Nanobody variants against the bacterial chaperone NapD

Target, NapD (possibly a single domain): MAIAGLLVHTLEEHLEDVEKQIKGMPEMTTYGKHQDQYVVVVAEAPSDQMEERVDHIKELEGVLTIYTTYVTIEDEI

Starting nanobody, numbered sequentially rather than by an antibody scheme: QVQLQESGGGLVQAGGSLRLSCAASGRTAIIAAMGWFRQAPGKEREFVAAIEWRGGNTYDADSVKGRFAISRDNAKNTVYLQMNSLKPEDTAVYYCAAGLFDPYIDAEDLYIYWGQGTQVTVSS

Here is the predicted structure of the unmutated complex.
Amino acid sequence: MAIAGLLVHTLEEHLEDVEKQIKGMPEMTTYGKHQDQYVVVVAEAPSDQMEERVDHIKELEGVLTIYTTYVTIEDEI
Amino acid sequence: QVQLQESGGGLVQAGGSLRLSCAASGRTAIIAAMGWFRQAPGKEREFVAAIEWRGGNTYDADSVKGRFAISRDNAKNTVYLQMNSLKPEDTAVYYCAAGLFDPYIDAEDLYIYWGQGTQVTVSS
């Protein structure tokens, strides 16, 4: 399993809708908003699926970019 | 899932010292930064100090520079805040926090996991 931190930059008018849609994704946990333009997200998924899961968020209406910090945890419990 | 537990708070005379500890448990390898924030009554929570997990670089707020030092013990997943030359204005609840974003180490919005806080009271 891999864990990634995501800052999902959105159009202001889409911020709440994007957050709601991300909350519906089982691999994603939201931790609030940053500067009223970013949704703070932690993603947890198999390493070979992580890029696809993040790309799915990029496809949501109103998402501009995603700043990603990848953290690999296969070597810990 | 990272859990943080602070300890070491208490009552101390002005000019004295305290060392706060924050023990991290759970999935601690995901931590990119740990930091200390404080909140005095009637004030907004403010940044105190932080340490990058991988590089070991430390950052201090100007108000505590030269008096407080953050450090860590890799073997215990524990960070410390050494507080010297304490002043009454240092009185606050001190919170330990952990985040996944190195470049934003002093932005509290980006710290994901938070301890419950420990009270530090500095008497004159």

All structures and binding effects described here were computational predictions, not measurements.

(1) Variant D102L had a predicted target affinity similar to that of the starting design. The change replaced an acidic CDR3 side chain with a hydrophobic one. Neither nanobody could be placed reliably on NapD, so there were no contacts to compare, and Asp102 was retained.

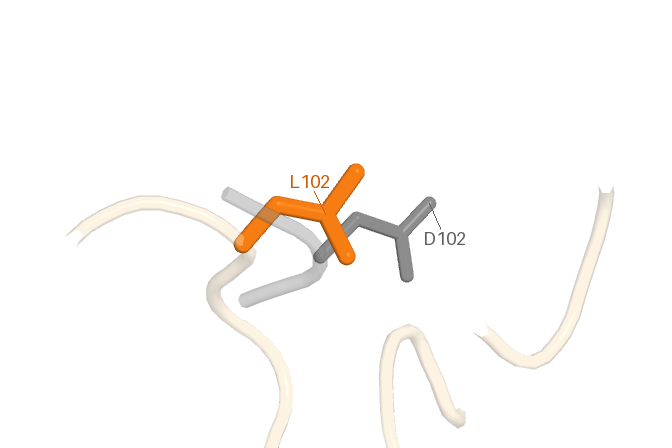
D102L, with no target residue near enough to draw; in close-ups, old side chains are gray, new ones orange and target residues blue. In every panel, a dashed line is a polar contact in that particular model; the discussion ignores those that don't recur across predictions.

(2) I30W with F101V was a probable impairment of predicted binding. The pair added an aromatic ring to CDR1 and removed one from CDR3. The binding geometry remained uncertain, leaving the decline unexplained, and both changes were dropped.

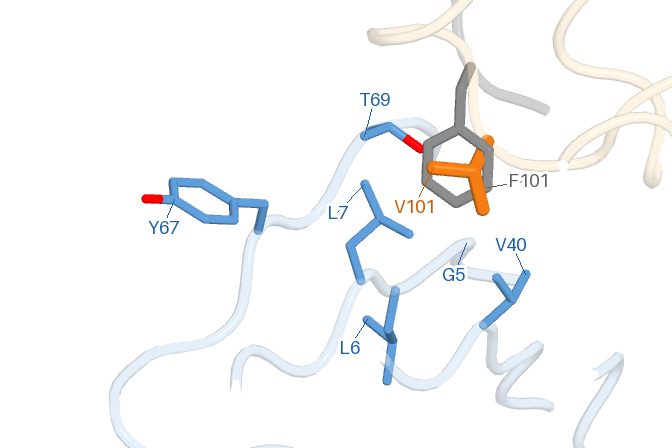
F101V with target residues Gly5, Leu6, Leu7, Val40, Tyr67 and Thr69.

(3) Under I30Y, the interface was predicted to become neither stronger nor weaker. A larger, partly polar side chain at this CDR1 position produced no dependable placement, and Ile30 stayed.

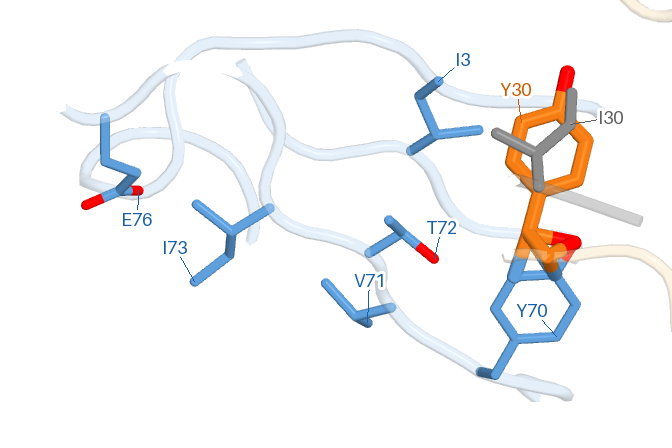
I30Y with target residues including Ile3, Tyr70, Val71 and Ile73.

(4) Variant R27H matched the best design so far, still the starting sequence, in predicted affinity. Exchanging the long, positive CDR1 side chain for a mostly neutral ring left the complex ill-defined, and the change was not kept.

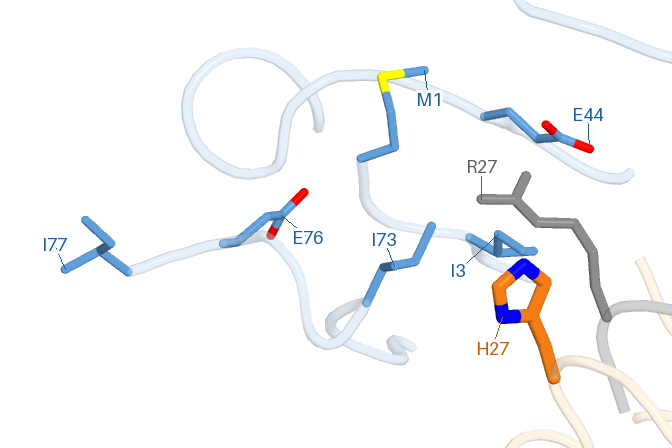
R27H with target residues including Ile3, Glu44, Ile73 and Glu76.

(5) Y104T with L110Y probably weakened binding, according to the prediction. One CDR3 position lost an aromatic ring and another gained one. With no trustworthy contacts before or after, the cause was unclear, and the variant was discarded.

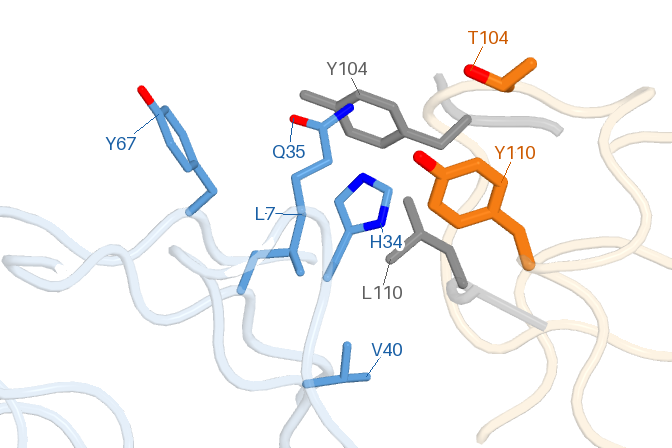
Y104T and L110Y with target residues Leu7, His34, Gln35, Val40 and Tyr67.

(6) Under F101L, P103F and Y104F, the predicted strength of the interface stayed about the same. This rearrangement of hydrophobic CDR3 side chains did not settle the nanobody on the target and was not adopted.

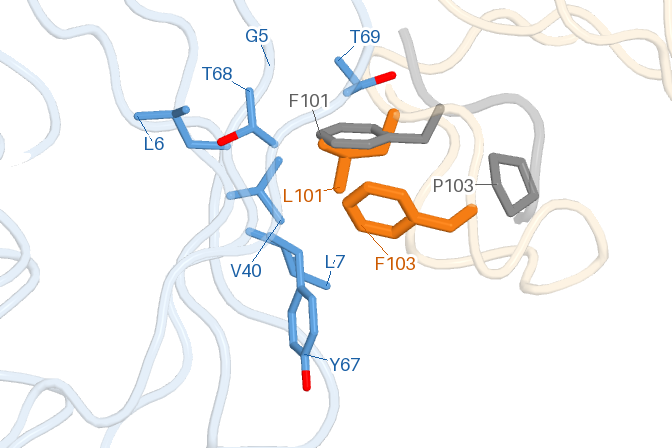
F101L and P103F with target residues including Gly5, Leu7, Val40 and Tyr67.

(7) Variant I30V was similar in computed affinity to the best design so far. Shortening the CDR1 side chain by one carbon left the binding site undetermined, and isoleucine was again retained.

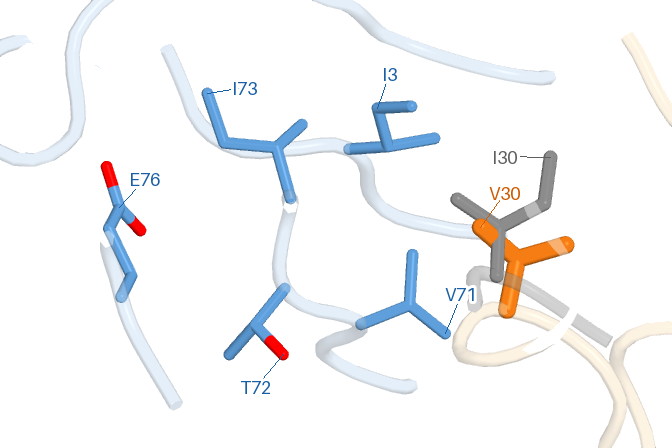
I30V with target residues including Ile3, Val71 and Ile73.

(8) P103G with Y113M probably made no difference to modelled binding. Glycine allowed the CDR3 backbone more freedom and methionine replaced an aromatic ring, but no reliable complex emerged. The starting sequence remained the best design so far.

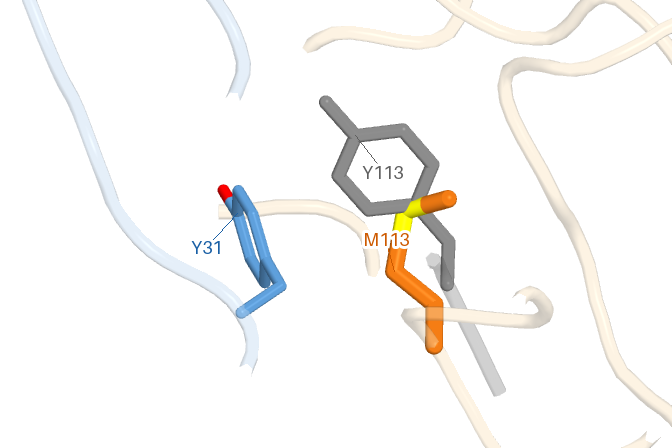
Y113M with target residue Tyr31.

(9) Under F101W and P103I, the interface was predicted to become stronger, and CDR3 now took up a defined position against the target's strands. Binder Trp101 packed against target Gly5, Leu6, Leu7, Val40 and Tyr67 and hydrogen-bonded to the Gly5 backbone. Binder Ile103 rested on target Leu7 and Tyr67. Because glycine has no side chain, it plausibly left room for the broad indole, which also offered a hydrogen-bond donor that phenylalanine lacked. The contributions of the two changes could not be separated, and both were carried forward.

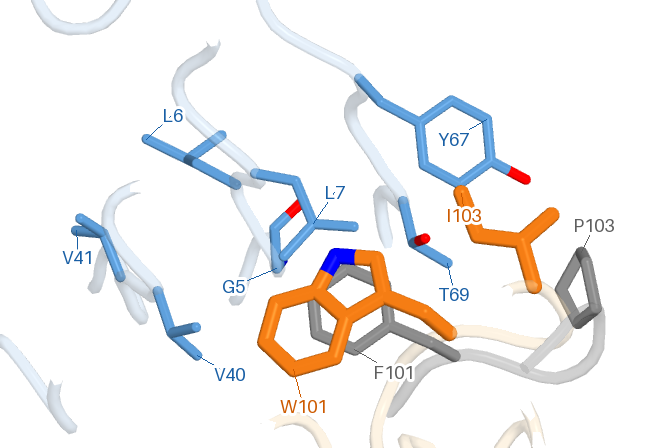
F101W and P103I with target residues including Gly5, Leu6, Leu7, Val40 and Tyr67.

(10) The variant combining W101T, Y104N and A107L had far lower predicted affinity than the best design so far and could no longer be placed reliably. In that design, binder Trp101 had covered the patch around target Gly5, binder Tyr104 had packed against target His34 and Tyr38 and hydrogen-bonded to the latter, and binder Ala107 had grazed His34. Replacing two large rings with small polar groups probably removed much of the contact surface, although the leucine may also have contributed. All three CDR3 changes were rejected.

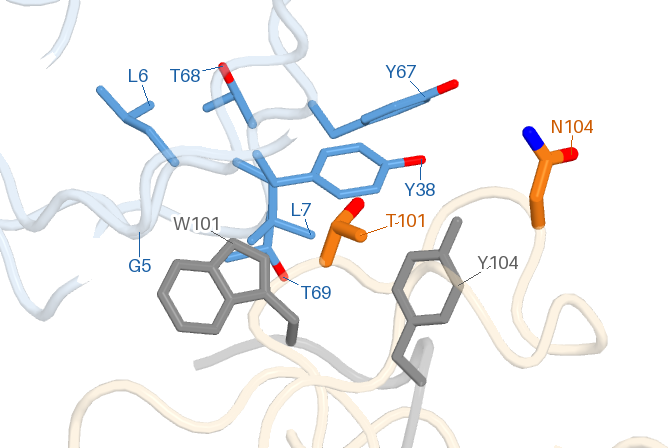
W101T and Y104N with target residues including Gly5, Leu7, Tyr38 and Tyr67.

(11) A32I was a probable large improvement in predicted binding. In CDR1, Ala32 had made no lasting contact, and Ile32 only brushed the target strand residue Thr69. Elsewhere, binder Arg27 gained packing on target Ile73 and binder Tyr104 on target Leu7, while binder Ile30 lost contact with target Val71. The slight direct contact did not explain so large an effect; the bulkier, branched side chain may have helped to seat the binding loops. The change was kept.

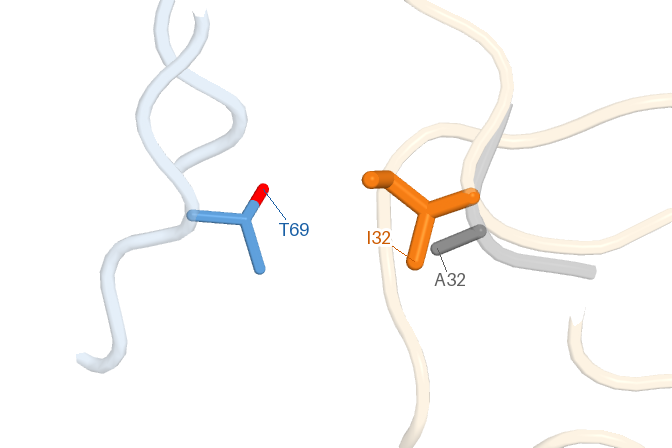
A32I with target residue Thr69.

(12) Under A29K, G55S and A107S, the modelled interface became stronger. In CDR3, Ser107 hydrogen-bonded to target His34, which alanine had only grazed. In CDR1, Lys29 kept a marginal contact with target Val71 and added one with the loop residue Glu74, without forming a salt bridge. Position 55 in CDR2 had no persistent contact before or after. Binder Ile32 gained packing on Val71, whereas binder Arg27 left target Ile73 and the backbone of binder Leu100 lost a hydrogen bond to target Thr69. The serine's new bond was a plausible contributor, but was not tested alone. All three changes entered the best design so far.

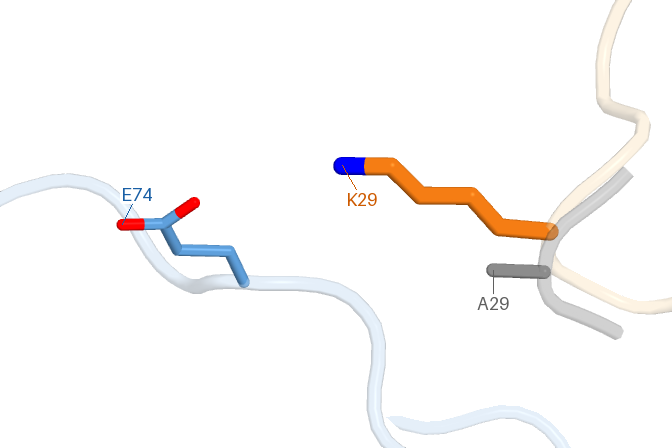
A29K with target residue Glu74.

(13) Variant W101F with S107N was predicted to bind far more weakly than the best design so far. Binder Trp101 had by then been packing on target Gly5, Leu6, Val40 and Val42, with its hydrogen bond directed to the Leu6 backbone. Phe101 covered much of this patch and touched target Leu7, but lost Val42 and the bond. Binder Asn107 lay against target His34 without the serine's hydrogen bond. The binder's Leu100 backbone regained its bond to target Thr69, but its Ile103 and Tyr104 lost packing on Leu7 and Tyr38, respectively. The result suggested that packing did not substitute for well-placed hydrogen bonds, although either change could have dominated. Neither was kept.

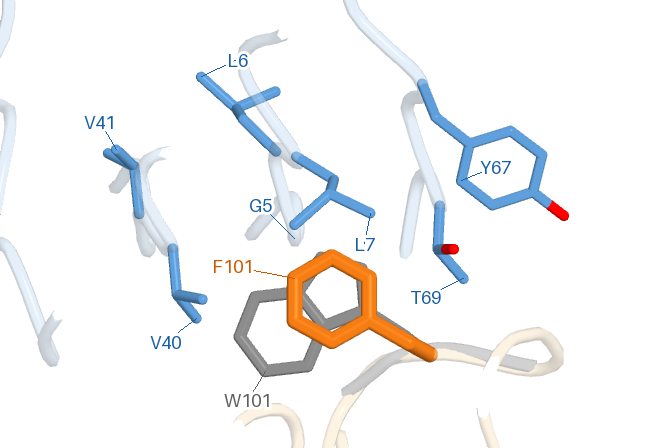
W101F with target residues including Gly5, Leu6, Leu7 and Val40.

(14) L100I with L110K was a probable severe impairment of predicted binding, and the complex lost its defined geometry. Binder Leu100 had packed on target Gly5 and Val42, and binder Leu110 on target Leu7 and His34. Isoleucine, branching nearer the backbone, may have fitted poorly, or the lysine's charge may have been unwelcome beside Leu7. Both CDR3 leucines were retained.

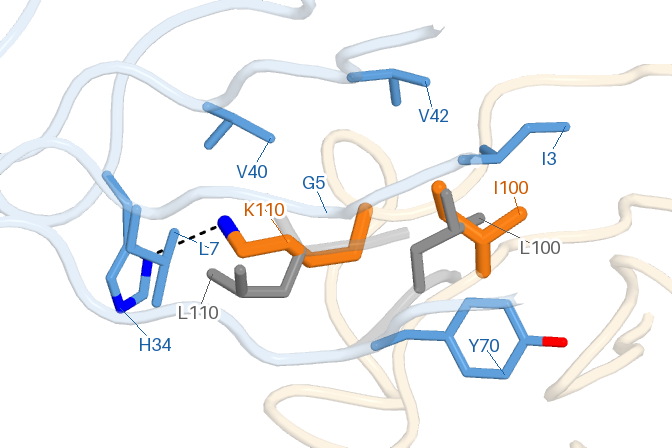
L100I and L110K with target residues including Gly5, Leu7, His34 and Val42.

(15) Under Y104F, D109F and I112L, all in CDR3, the interface was expected to become far weaker. Phe104 still packed on target Leu7 and Tyr38, but lost the tyrosine's His34 contact and its hydrogen bond to Tyr38. Phe109 packed on target His34 and Val40 but gave up the aspartate's bond to His34. Leu112 contacted target Tyr31 as isoleucine had. Binder Leu110 gained packing on Val40, but the hydrogen bonds of binder Trp101 and Ser107 disappeared, as did the contact of binder Leu100 with target Gly5. The added hydrophobic contact apparently could not offset the lost polar interactions, and the variant was dropped.

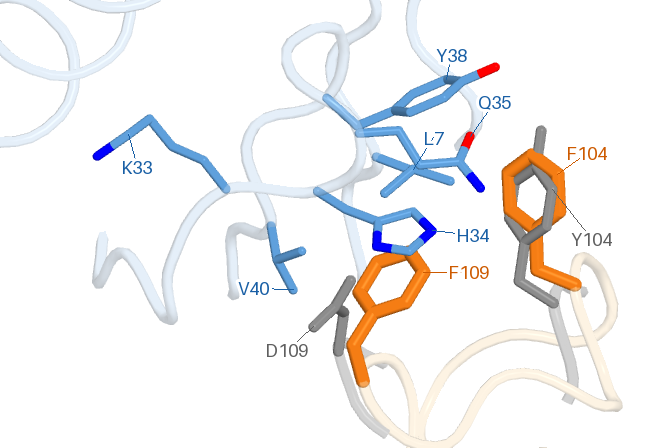
Y104F and D109F with target residues including Leu7, His34, Tyr38 and Val40.

(16) The variant with K29L, L100H and I112N had lower predicted affinity than the best design so far. Binder Leu29 still skimmed target Val71 but not Glu74, binder His100 kept target Val42 but not Gly5, and binder Asn112 stayed against target Tyr31. Binder Asp102 gained packing on target Tyr67 and Thr69 and a hydrogen bond to Thr69, while binder Trp101 and Leu110 lost packing on target Leu6 and Leu7, respectively. The more polar residues at 100 and 112 may have suited their largely nonpolar partners less well. None of the changes was adopted.

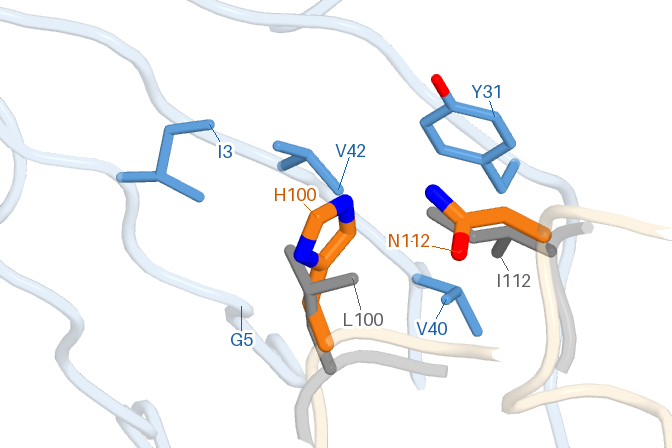
L100H and I112N with target residues Ile3, Gly5, Tyr31, Val40 and Val42.

(17) Y104E probably impaired binding in the model. The glutamate hydrogen-bonded to target His34 and the adjacent loop residue Gln35, but lacked the tyrosine's packing on Leu7, His34 and Tyr38 and its bond to Tyr38. Binder Arg27 and Trp101 gained packing on target Ile73 and Tyr67, respectively. However, Trp101 lost its Val42 contact and Leu6 bond, and binder Arg54 lost its bond to the target Tyr70 backbone. New hydrogen bonds seemingly did not replace the ring, and Tyr104 was kept.

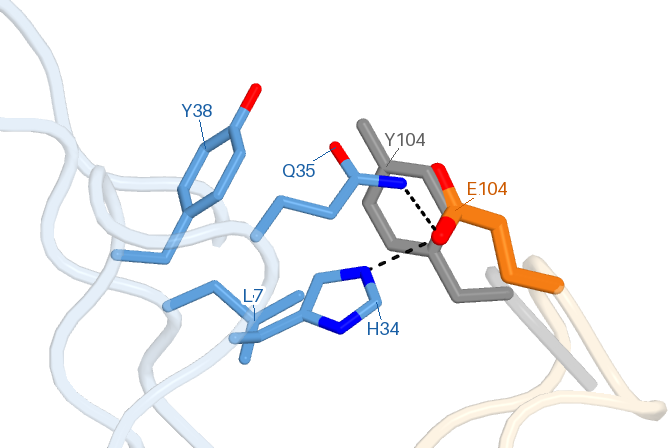
Y104E with target residues Leu7, His34, Gln35 and Tyr38.

(18) Under Y104I, the interface was predicted to become weaker. The isoleucine packed only on target His34, losing Leu7 and both interactions with Tyr38. Binder Ile103 also left Leu7, although the binder's Leu100 backbone bonded to target Thr69. Together with the glutamate result, this suggested that the site favored tyrosine's combination of a broad ring and a hydroxyl. The change was rejected.

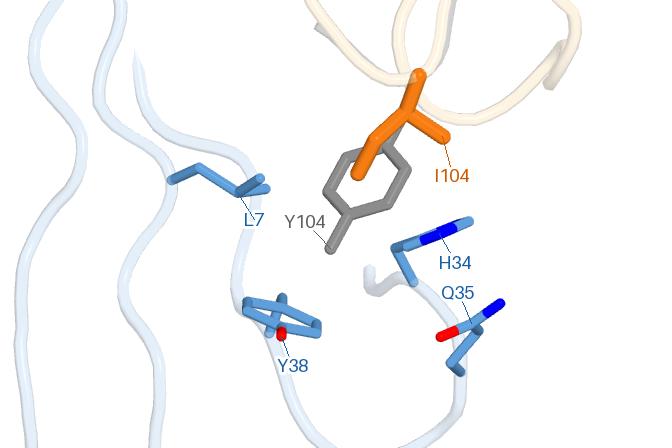
Y104I with target residues Leu7, His34, Gln35 and Tyr38.

The best design overall was variant 12, carrying A29K, A32I, G55S, F101W, P103I and A107S. Its interface was confidently modelled, and its predicted binding was far better than that of the starting nanobody.

Final sequence: QVQLQESGGGLVQAGGSLRLSCAASGRTKIIIAMGWFRQAPGKEREFVAAIEWRSGNTYDADSVKGRFAISRDNAKNTVYLQMNSLKPEDTAVYYCAAGLWDIYIDSEDLYIYWGQGTQVTVSS

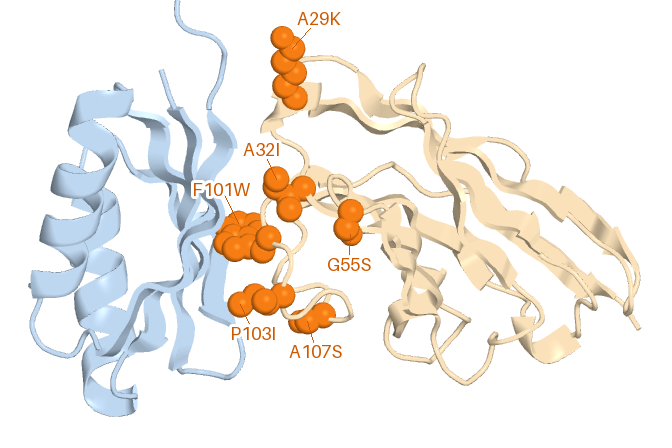
The whole final complex, with the target pale blue, the binder pale orange and side chains that differ from the start as orange spheres.

The predictions favored a binder whose CDR3 covered the largely hydrophobic face of NapD's strands. Tryptophan at 101 suited the patch of target Gly5, Leu6, Val40 and Val42, where it also bonded to the backbone. Leucine at 100 and isoleucine at 103 extended the packing over target Gly5, Val42, Leu7 and Tyr67, and leucine at 110 and isoleucine at 112 covered target Leu7, His34 and Tyr31. Around target His34 and Tyr38, the predictions favored hydrogen bonding as well as packing, supplied by the binder's Tyr104, Ser107 and Asp109.

In CDR1, isoleucine at 32, which ended up against target Thr69 and Val71, was clearly preferred to alanine. The final model also had binder Arg27 and Ile30 packing on target Ile3, a salt bridge from Arg27 to target Glu44, and hydrogen bonds from binder Arg54 and Asp102 to the target's Tyr70 backbone and Tyr67, respectively. Changes at 27, 30 and 102 were tried only before a defined complex existed, so their importance remained open.

The predictions disfavored replacing Tyr104 with an acidic or aliphatic residue. From combined changes only, they also argued against shrinking Trp101, substituting the leucines at 100 and 110, and trading the hydrogen bonds to target His34 for extra bulk.